Biochemist: Which surface of the target, an Arm DNA-binding domain-containing protein from Bacteroidota, does this nanobody cover? Here are the sequences, each numbered sequentially, with no antibody numbering scheme.

Target: MKTQNCTFGVIFYLKKQKTTAQGTAPIYARVTVNGKRTEISVKRSVAVLGWDAKKGLAKGSREETAELNRFLARFKAKIIDAYQELVLSGNTVDGAVIRERVTGSAQSGRTLGSLELQLKSGDFLCC

Starting nanobody: DVQLQESGGGSVQAGGSLTLSCTASGLTFNFYVMGWYRQAPGKERELIATITFLGATKYKDSVQGRFIITRDNTGDNTKSTVTLQMNRLKPEDTAVYYCNTRNYRTNRQTWGQGTRVTVSS

Here is the predicted structure of the unmutated complex.
């Protein structure tokens, strides 16, 4: 049985072209699967001056900064969980599927059994 | 380096229960999937239960409803303990049970040494 490696990455960044007059910009996640990028809106904004682009998180020790960074950590965990569930289940792995799982309704709307039946081979879904 | 320490296992009669435990340490960025595999003599190792960092679970059909996987992560995300509660055990559950982690970035797996479970009629 051969296991193929799949490349995967997730970073947070600001869409600075959407910066408001108050100096805030929306936060996005960029999910990369085998070189293909997908963007996911985090639906949170932050001051551009208060963002650490190297670390992909908000600067400072204020409570609102800490709350935002905890939210970002949980959002990243959701992305990683979705990626790993797809890999382990033998389902198709790409960023659009991950985005749907992270942004869609919890546990509703899709039957995993139906999707798994369509993808029978398992071994080649992402890698 | 990820290190796994398993405990539990042993012999029980059919219908009995056992609890397996596995502590994973050395986890940088503690988002690893953890799970349990088992291998009966002469058979291939098979995945029986997984749990993601956020607690999403998946079970092999033959253990669904009888086995319960749970996970407790430390607050600094450097250790995780996974427990497999095995209920209504059957002789066909006899196997060596292995704890497993999977690195989300590389898909590299780390295996425990295994723990024997014997279910007698």

Structural biologist: Mostly one helix, from A77 to L88, plus F8 on a strand. The nanobody's CDR2 lies against the target's A77, K78, D81 and E85, while CDR3 reaches F8, I80, Y83 and Q84. Every structure and outcome here is computed by a model, not measured at the bench.

Biochemist: The first round is A56H+Y104A. What happens?

Structural biologist: It ranks lower than the starting design, which remains the incumbent. The binder's A56, in CDR2, only grazes the target's E85, whereas Y104, in CDR3, rests against F8, I80 and Q84. The variant has no reliable placement. Losing the ring is a plausible cause, but the two substitutions cannot be separated.

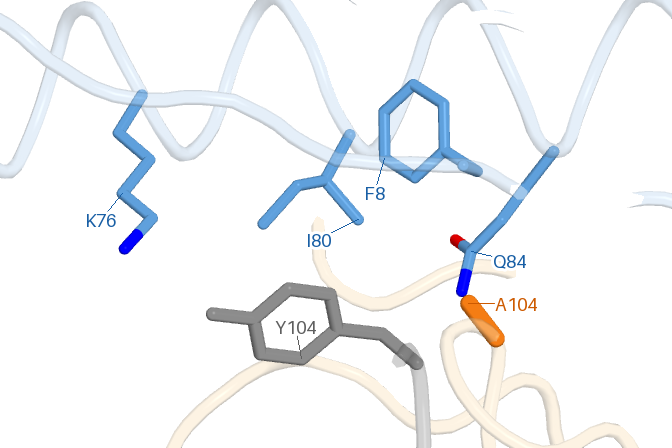
Y104A near the target's F8, K76, I80 and Q84, with the old side chain gray, the new one orange and target residues blue. Only one of the repeated predictions is pictured each time, with dashes for its possible hydrogen bonds; the discussion ignores those that don't recur across predictions.

Biochemist: What about L54F, in CDR2?

Structural biologist: That ranks lower. The leucine nestles against the target's A77, K78 and D81, and its backbone hydrogen-bonds to D81. With phenylalanine the model cannot settle on a binding mode, perhaps because a rigid ring fits this spot poorly.

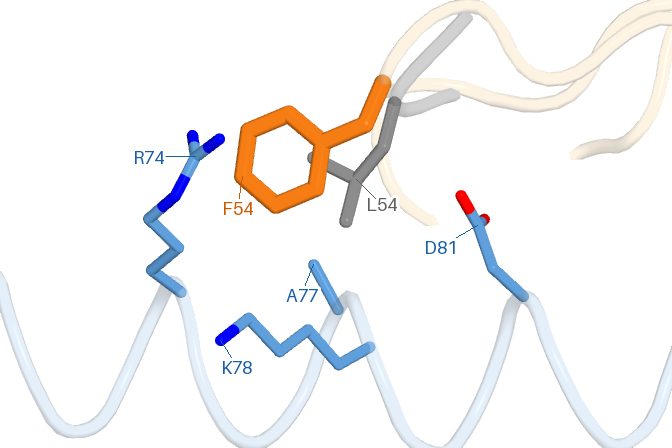
L54F laid onto the earlier pose, with the target's R74, A77, K78 and D81.

Biochemist: And R105F, in CDR3?

Structural biologist: The variant ranks below the incumbent, and its position on the target is uncertain. The arginine has no consistent contact to lose, so the contacts do not explain this result.

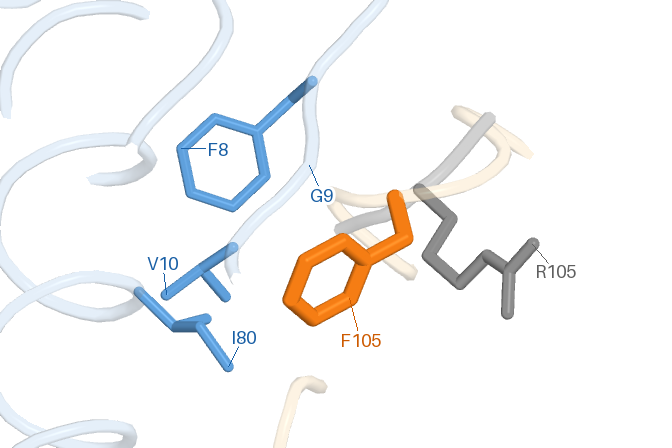
R105F laid onto the earlier pose, with the target's F8, G9, V10 and I80.

Biochemist: How does L54I fare?

Structural biologist: It ranks lower, with no dependable arrangement to replace leucine's contacts at the target's A77, K78 and D81. Isoleucine is the same size and similarly hydrophobic but branches nearer the backbone, so shape probably matters here.

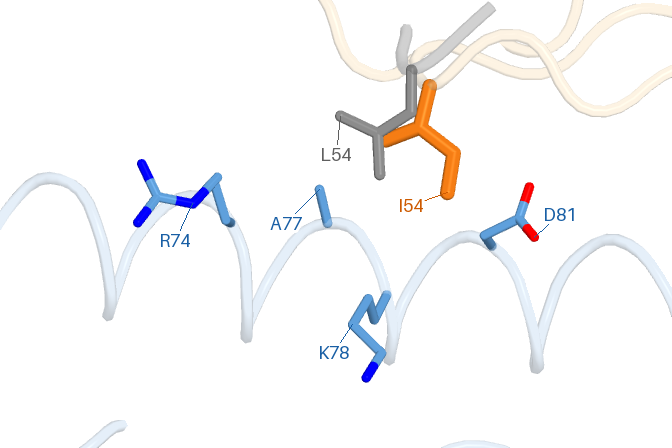
L54I beside the target's R74, A77, K78 and D81.

Biochemist: What does T52V do, in CDR2?

Structural biologist: It ranks higher and becomes the incumbent. Threonine hydrogen-bonds to the target's D81 and sits against D81 and E85. Valine, nearly the same shape with a methyl in place of the hydroxyl, gives up the bond but still touches both residues. I infer that fitting against their carbon portions matters more than that bond, especially as the binder's backbone also bonds to D81.

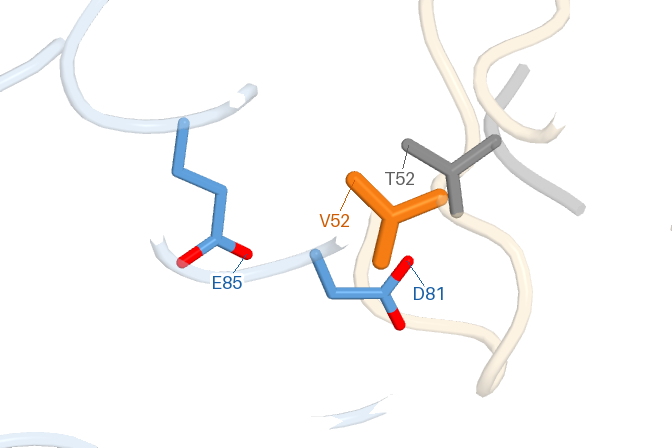
T52V beside the target's D81 and E85.

Biochemist: With V52 in place, what about Y104S?

Structural biologist: Far lower in the ranking. In the incumbent, the tyrosine touches the target's F8, I80, Y83 and Q84, a largely hydrophobic patch. Serine is probably too small to span it, and no convincing complex emerges.

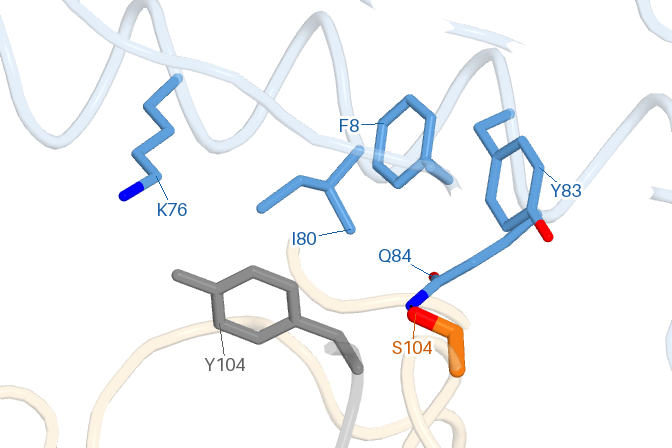
Y104S with the target's F8, K76, I80, Y83 and Q84.

Biochemist: And Y104D?

Structural biologist: This also ranks far lower, and the model cannot place the nanobody with confidence. Aspartate removes the ring and offers a charge to the same patch, where shedding its water would probably be costly.

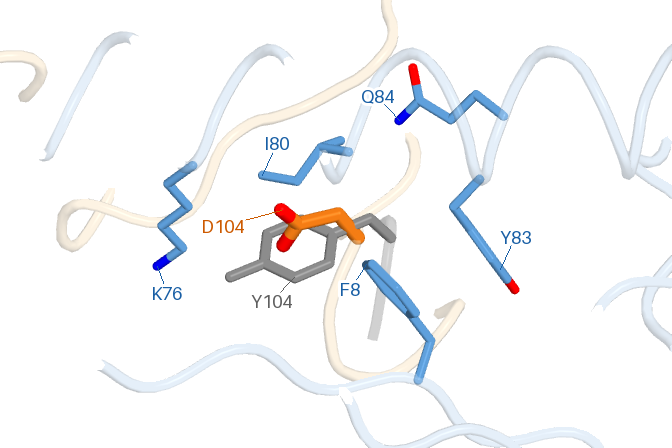
Y104D with the target's F8, K76, I80, Y83 and Q84.

Biochemist: How does F53Q+N107F do?

Structural biologist: The pair ranks far below the incumbent. The binder's F53, in CDR2, leans on the target's A77 and bonds to D81 through its backbone, while N107, in CDR3, hydrogen-bonds to Y83. Glutamine removes a ring, and phenylalanine cannot make asparagine's side-chain bonds. With the variant's placement unresolved, either or both could be responsible.

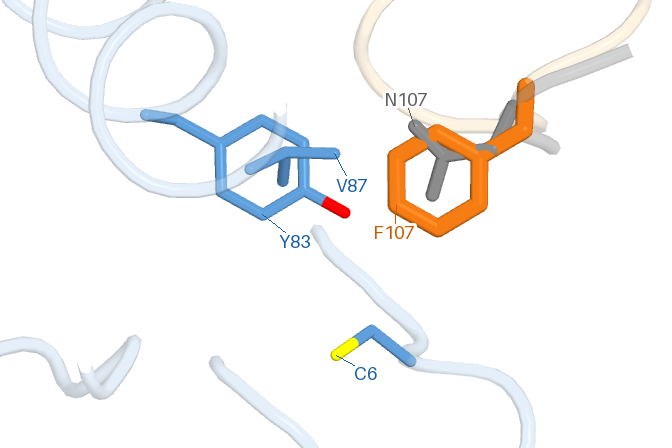
N107F laid onto the earlier pose, with the target's C6, Y83 and V87.

Biochemist: What comes of L54M?

Structural biologist: It ranks about level, so leucine stays. Methionine keeps the contacts with the target's A77 and K78 and the backbone bond to D81, but trades packing against D81 for R74. Elsewhere, the binder's R102 gains a backbone hydrogen bond to Q84. A flexible chain seems able to adapt where phenylalanine and isoleucine cannot.

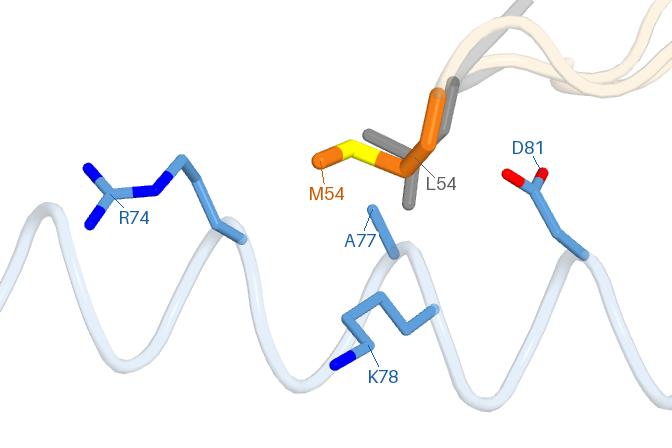
L54M beside the target's R74, A77, K78 and D81.

Biochemist: And V52N?

Structural biologist: Asparagine ranks far lower. It hydrogen-bonds to the target's D81 but loses valine's packing against D81 and E85, and the nanobody moves. The binder's K58 gains a salt bridge to E85, yet F53 loses its backbone bond to D81, and L54 leaves A77 and K78. The compact shape shared by valine and threonine apparently helps seat the loop.

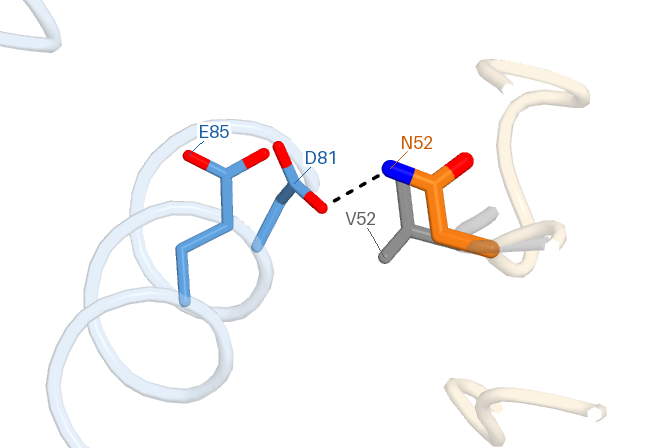
V52N beside the target's D81 and E85.

Biochemist: What happens with F31L, in CDR1?

Structural biologist: It ranks higher and is carried forward. The phenylalanine touches the target's A77 and I80 in the starting design, but has no lasting contact in the incumbent. With leucine the nanobody repositions, the side chain meets A77 and the backbone hydrogen-bonds to Q84. A smaller residue may let the loop settle more easily.

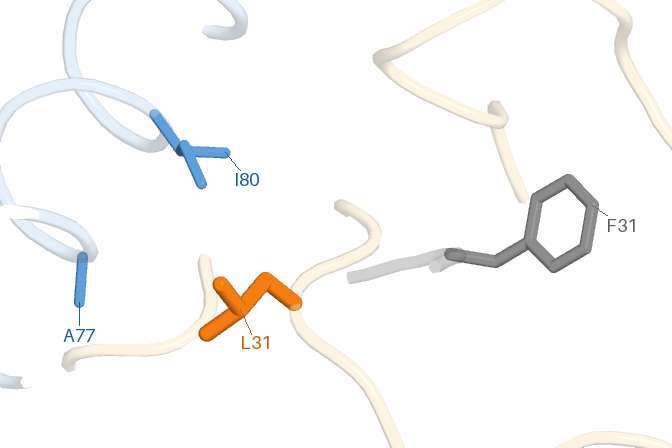
F31L with the target's A77 and I80, the old binder laid onto the new pose.

Biochemist: Then L31P+T106N?

Structural biologist: Together they rank higher, giving a new incumbent. Proline gives up leucine's contacts with the target's A77 and Q84, while N106, in CDR3, brushes C6 where threonine had no regular partner. The nanobody shifts again: its R102 gains a backbone bond to Q84, and its N107 meets the target's F124. The benefit may come from that reseating, but neither substitution can be credited alone.

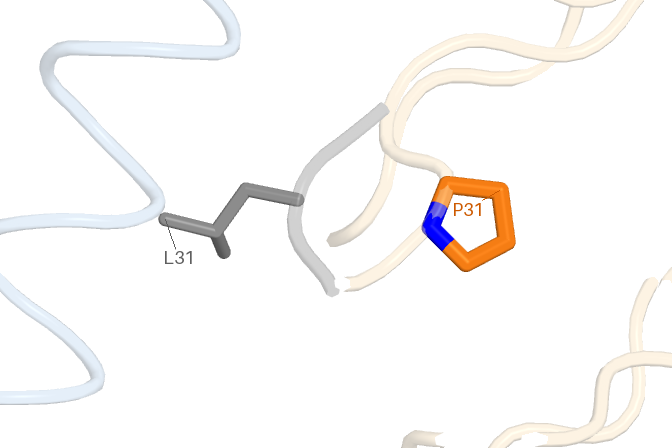
L31P, with the old binder laid onto the new pose and no target residue close enough to draw.

Biochemist: What about F53Q by itself?

Structural biologist: It ranks lower. The backbone bond to the target's D81 survives, but the contact with A77 goes. That suggests the ring contributes by covering alanine's small hydrophobic surface, a job less suited to polar glutamine.

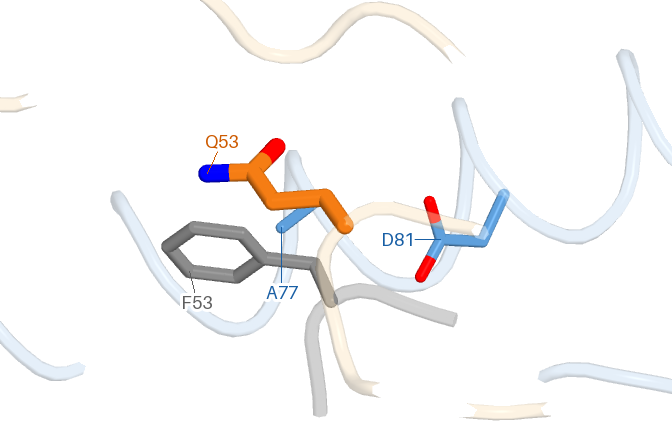
F53Q beside the target's A77 and D81.

Biochemist: How about N103T, in CDR3?

Structural biologist: That one ranks far lower. Both residues only skim the target's Q84, so the local contact does not explain it. However, the nanobody shifts, its V52 loses E85, and its N107 loses the bond to Y83. Asparagine may support a loop shape that threonine, branched near the backbone, disturbs.

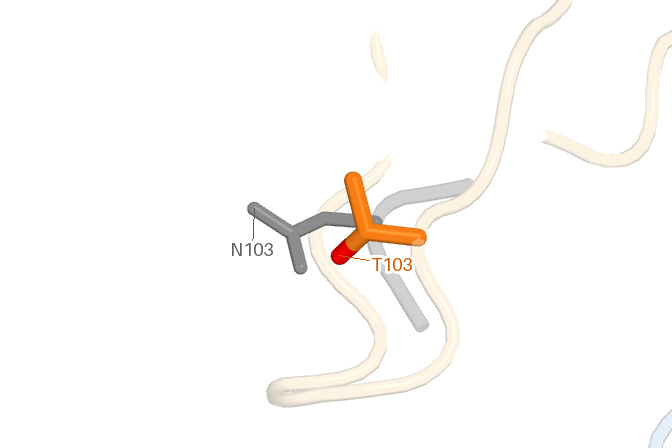
N103T, with the old binder laid onto the new pose and no target residue close enough to draw.

Biochemist: And Y104K?

Structural biologist: Lysine ranks far below tyrosine and yields no trustworthy model of the complex. It has length, but no flat ring to lay against the target's F8, I80, Y83 and Q84. Since serine and aspartate also fare badly, the common problem is probably the missing aromatic surface.

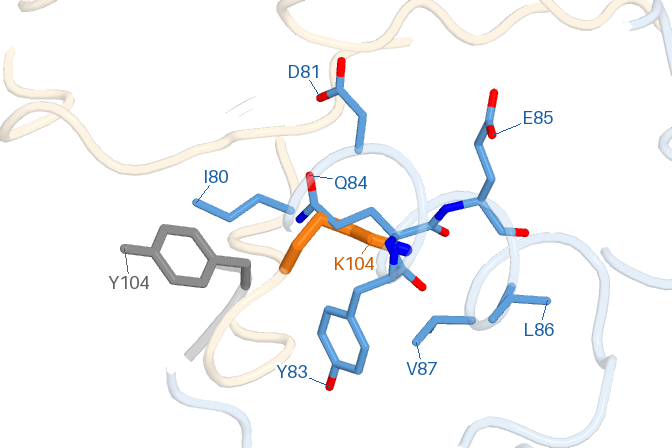
Y104K laid onto the earlier pose, with target residues including I80, Y83, Q84 and V87.

Biochemist: What does L54Y give?

Structural biologist: A far lower rank. Tyrosine keeps the target's A77 and the backbone bond to D81, and reaches R74, but no longer lies against K78 or D81. Methionine also exchanges D81 for R74 yet holds on to K78, so I suspect a ring cannot follow this surface as a flexible chain does.

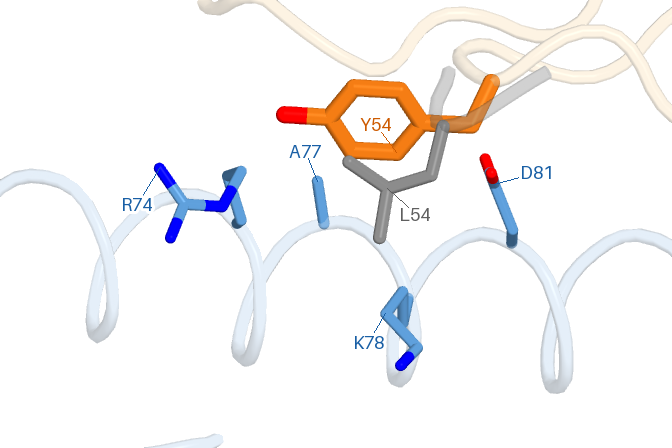
L54Y beside the target's R74, A77, K78 and D81.

Biochemist: Which design comes out best overall?

Structural biologist: The incumbent from round twelve, which carries F31P+T52V+T106N relative to the start. It ranks far higher than the starting nanobody, and its interface is predicted with confidence, though real binding is unknown.

Final nanobody: DVQLQESGGGSVQAGGSLTLSCTASGLTFNPYVMGWYRQAPGKERELIATIVFLGATKYKDSVQGRFIITRDNTGDNTKSTVTLQMNRLKPEDTAVYYCNTRNYRNNRQTWGQGTRVTVSS

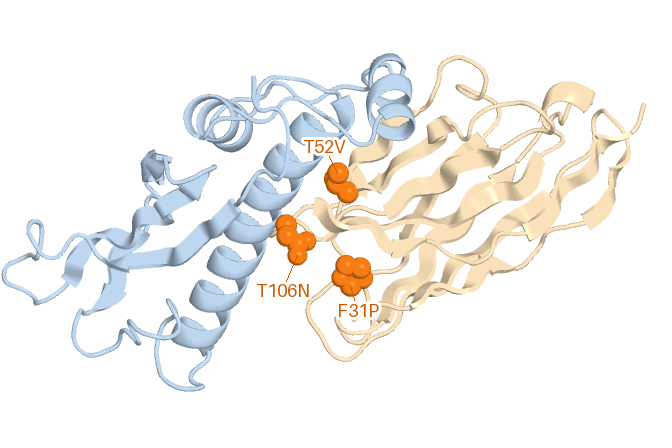
The whole final complex, with the target pale blue, the binder pale orange and side chains that differ from the start as orange spheres.

Biochemist: So what does this target want from a binder?

Structural biologist: The predictions favor close shape matching along the helix, supported by backbone hydrogen bonds. The binder's F53 and L54 bond that way to the target's D81, and V33 and R102 to Q84, while also touching L88 and V87 respectively.

In CDR2, they favor compact valine at 52 against the target's D81 and E85, phenylalanine at 53 over A77, and leucine or methionine at 54 against A77 and K78. In CDR3, they favor keeping tyrosine at 104 on the patch of F8, I80, Y83 and Q84, and asparagine at 103. The binder's N107 bonds to the target's Y83 and the backbone of C6 and touches F124, though it is never changed alone. Proline at 31 and asparagine at 106 are supported only as a pair.

The predictions disfavor small or charged replacements for the binder's Y104, rings or isoleucine at 54, asparagine at 52, glutamine at 53 and threonine at 103. The binder's K58 and R105 lie near like charges, the target's R110 and K76, but phenylalanine at 105 ranks lower in an earlier design, so removing such a charge is no assured gain.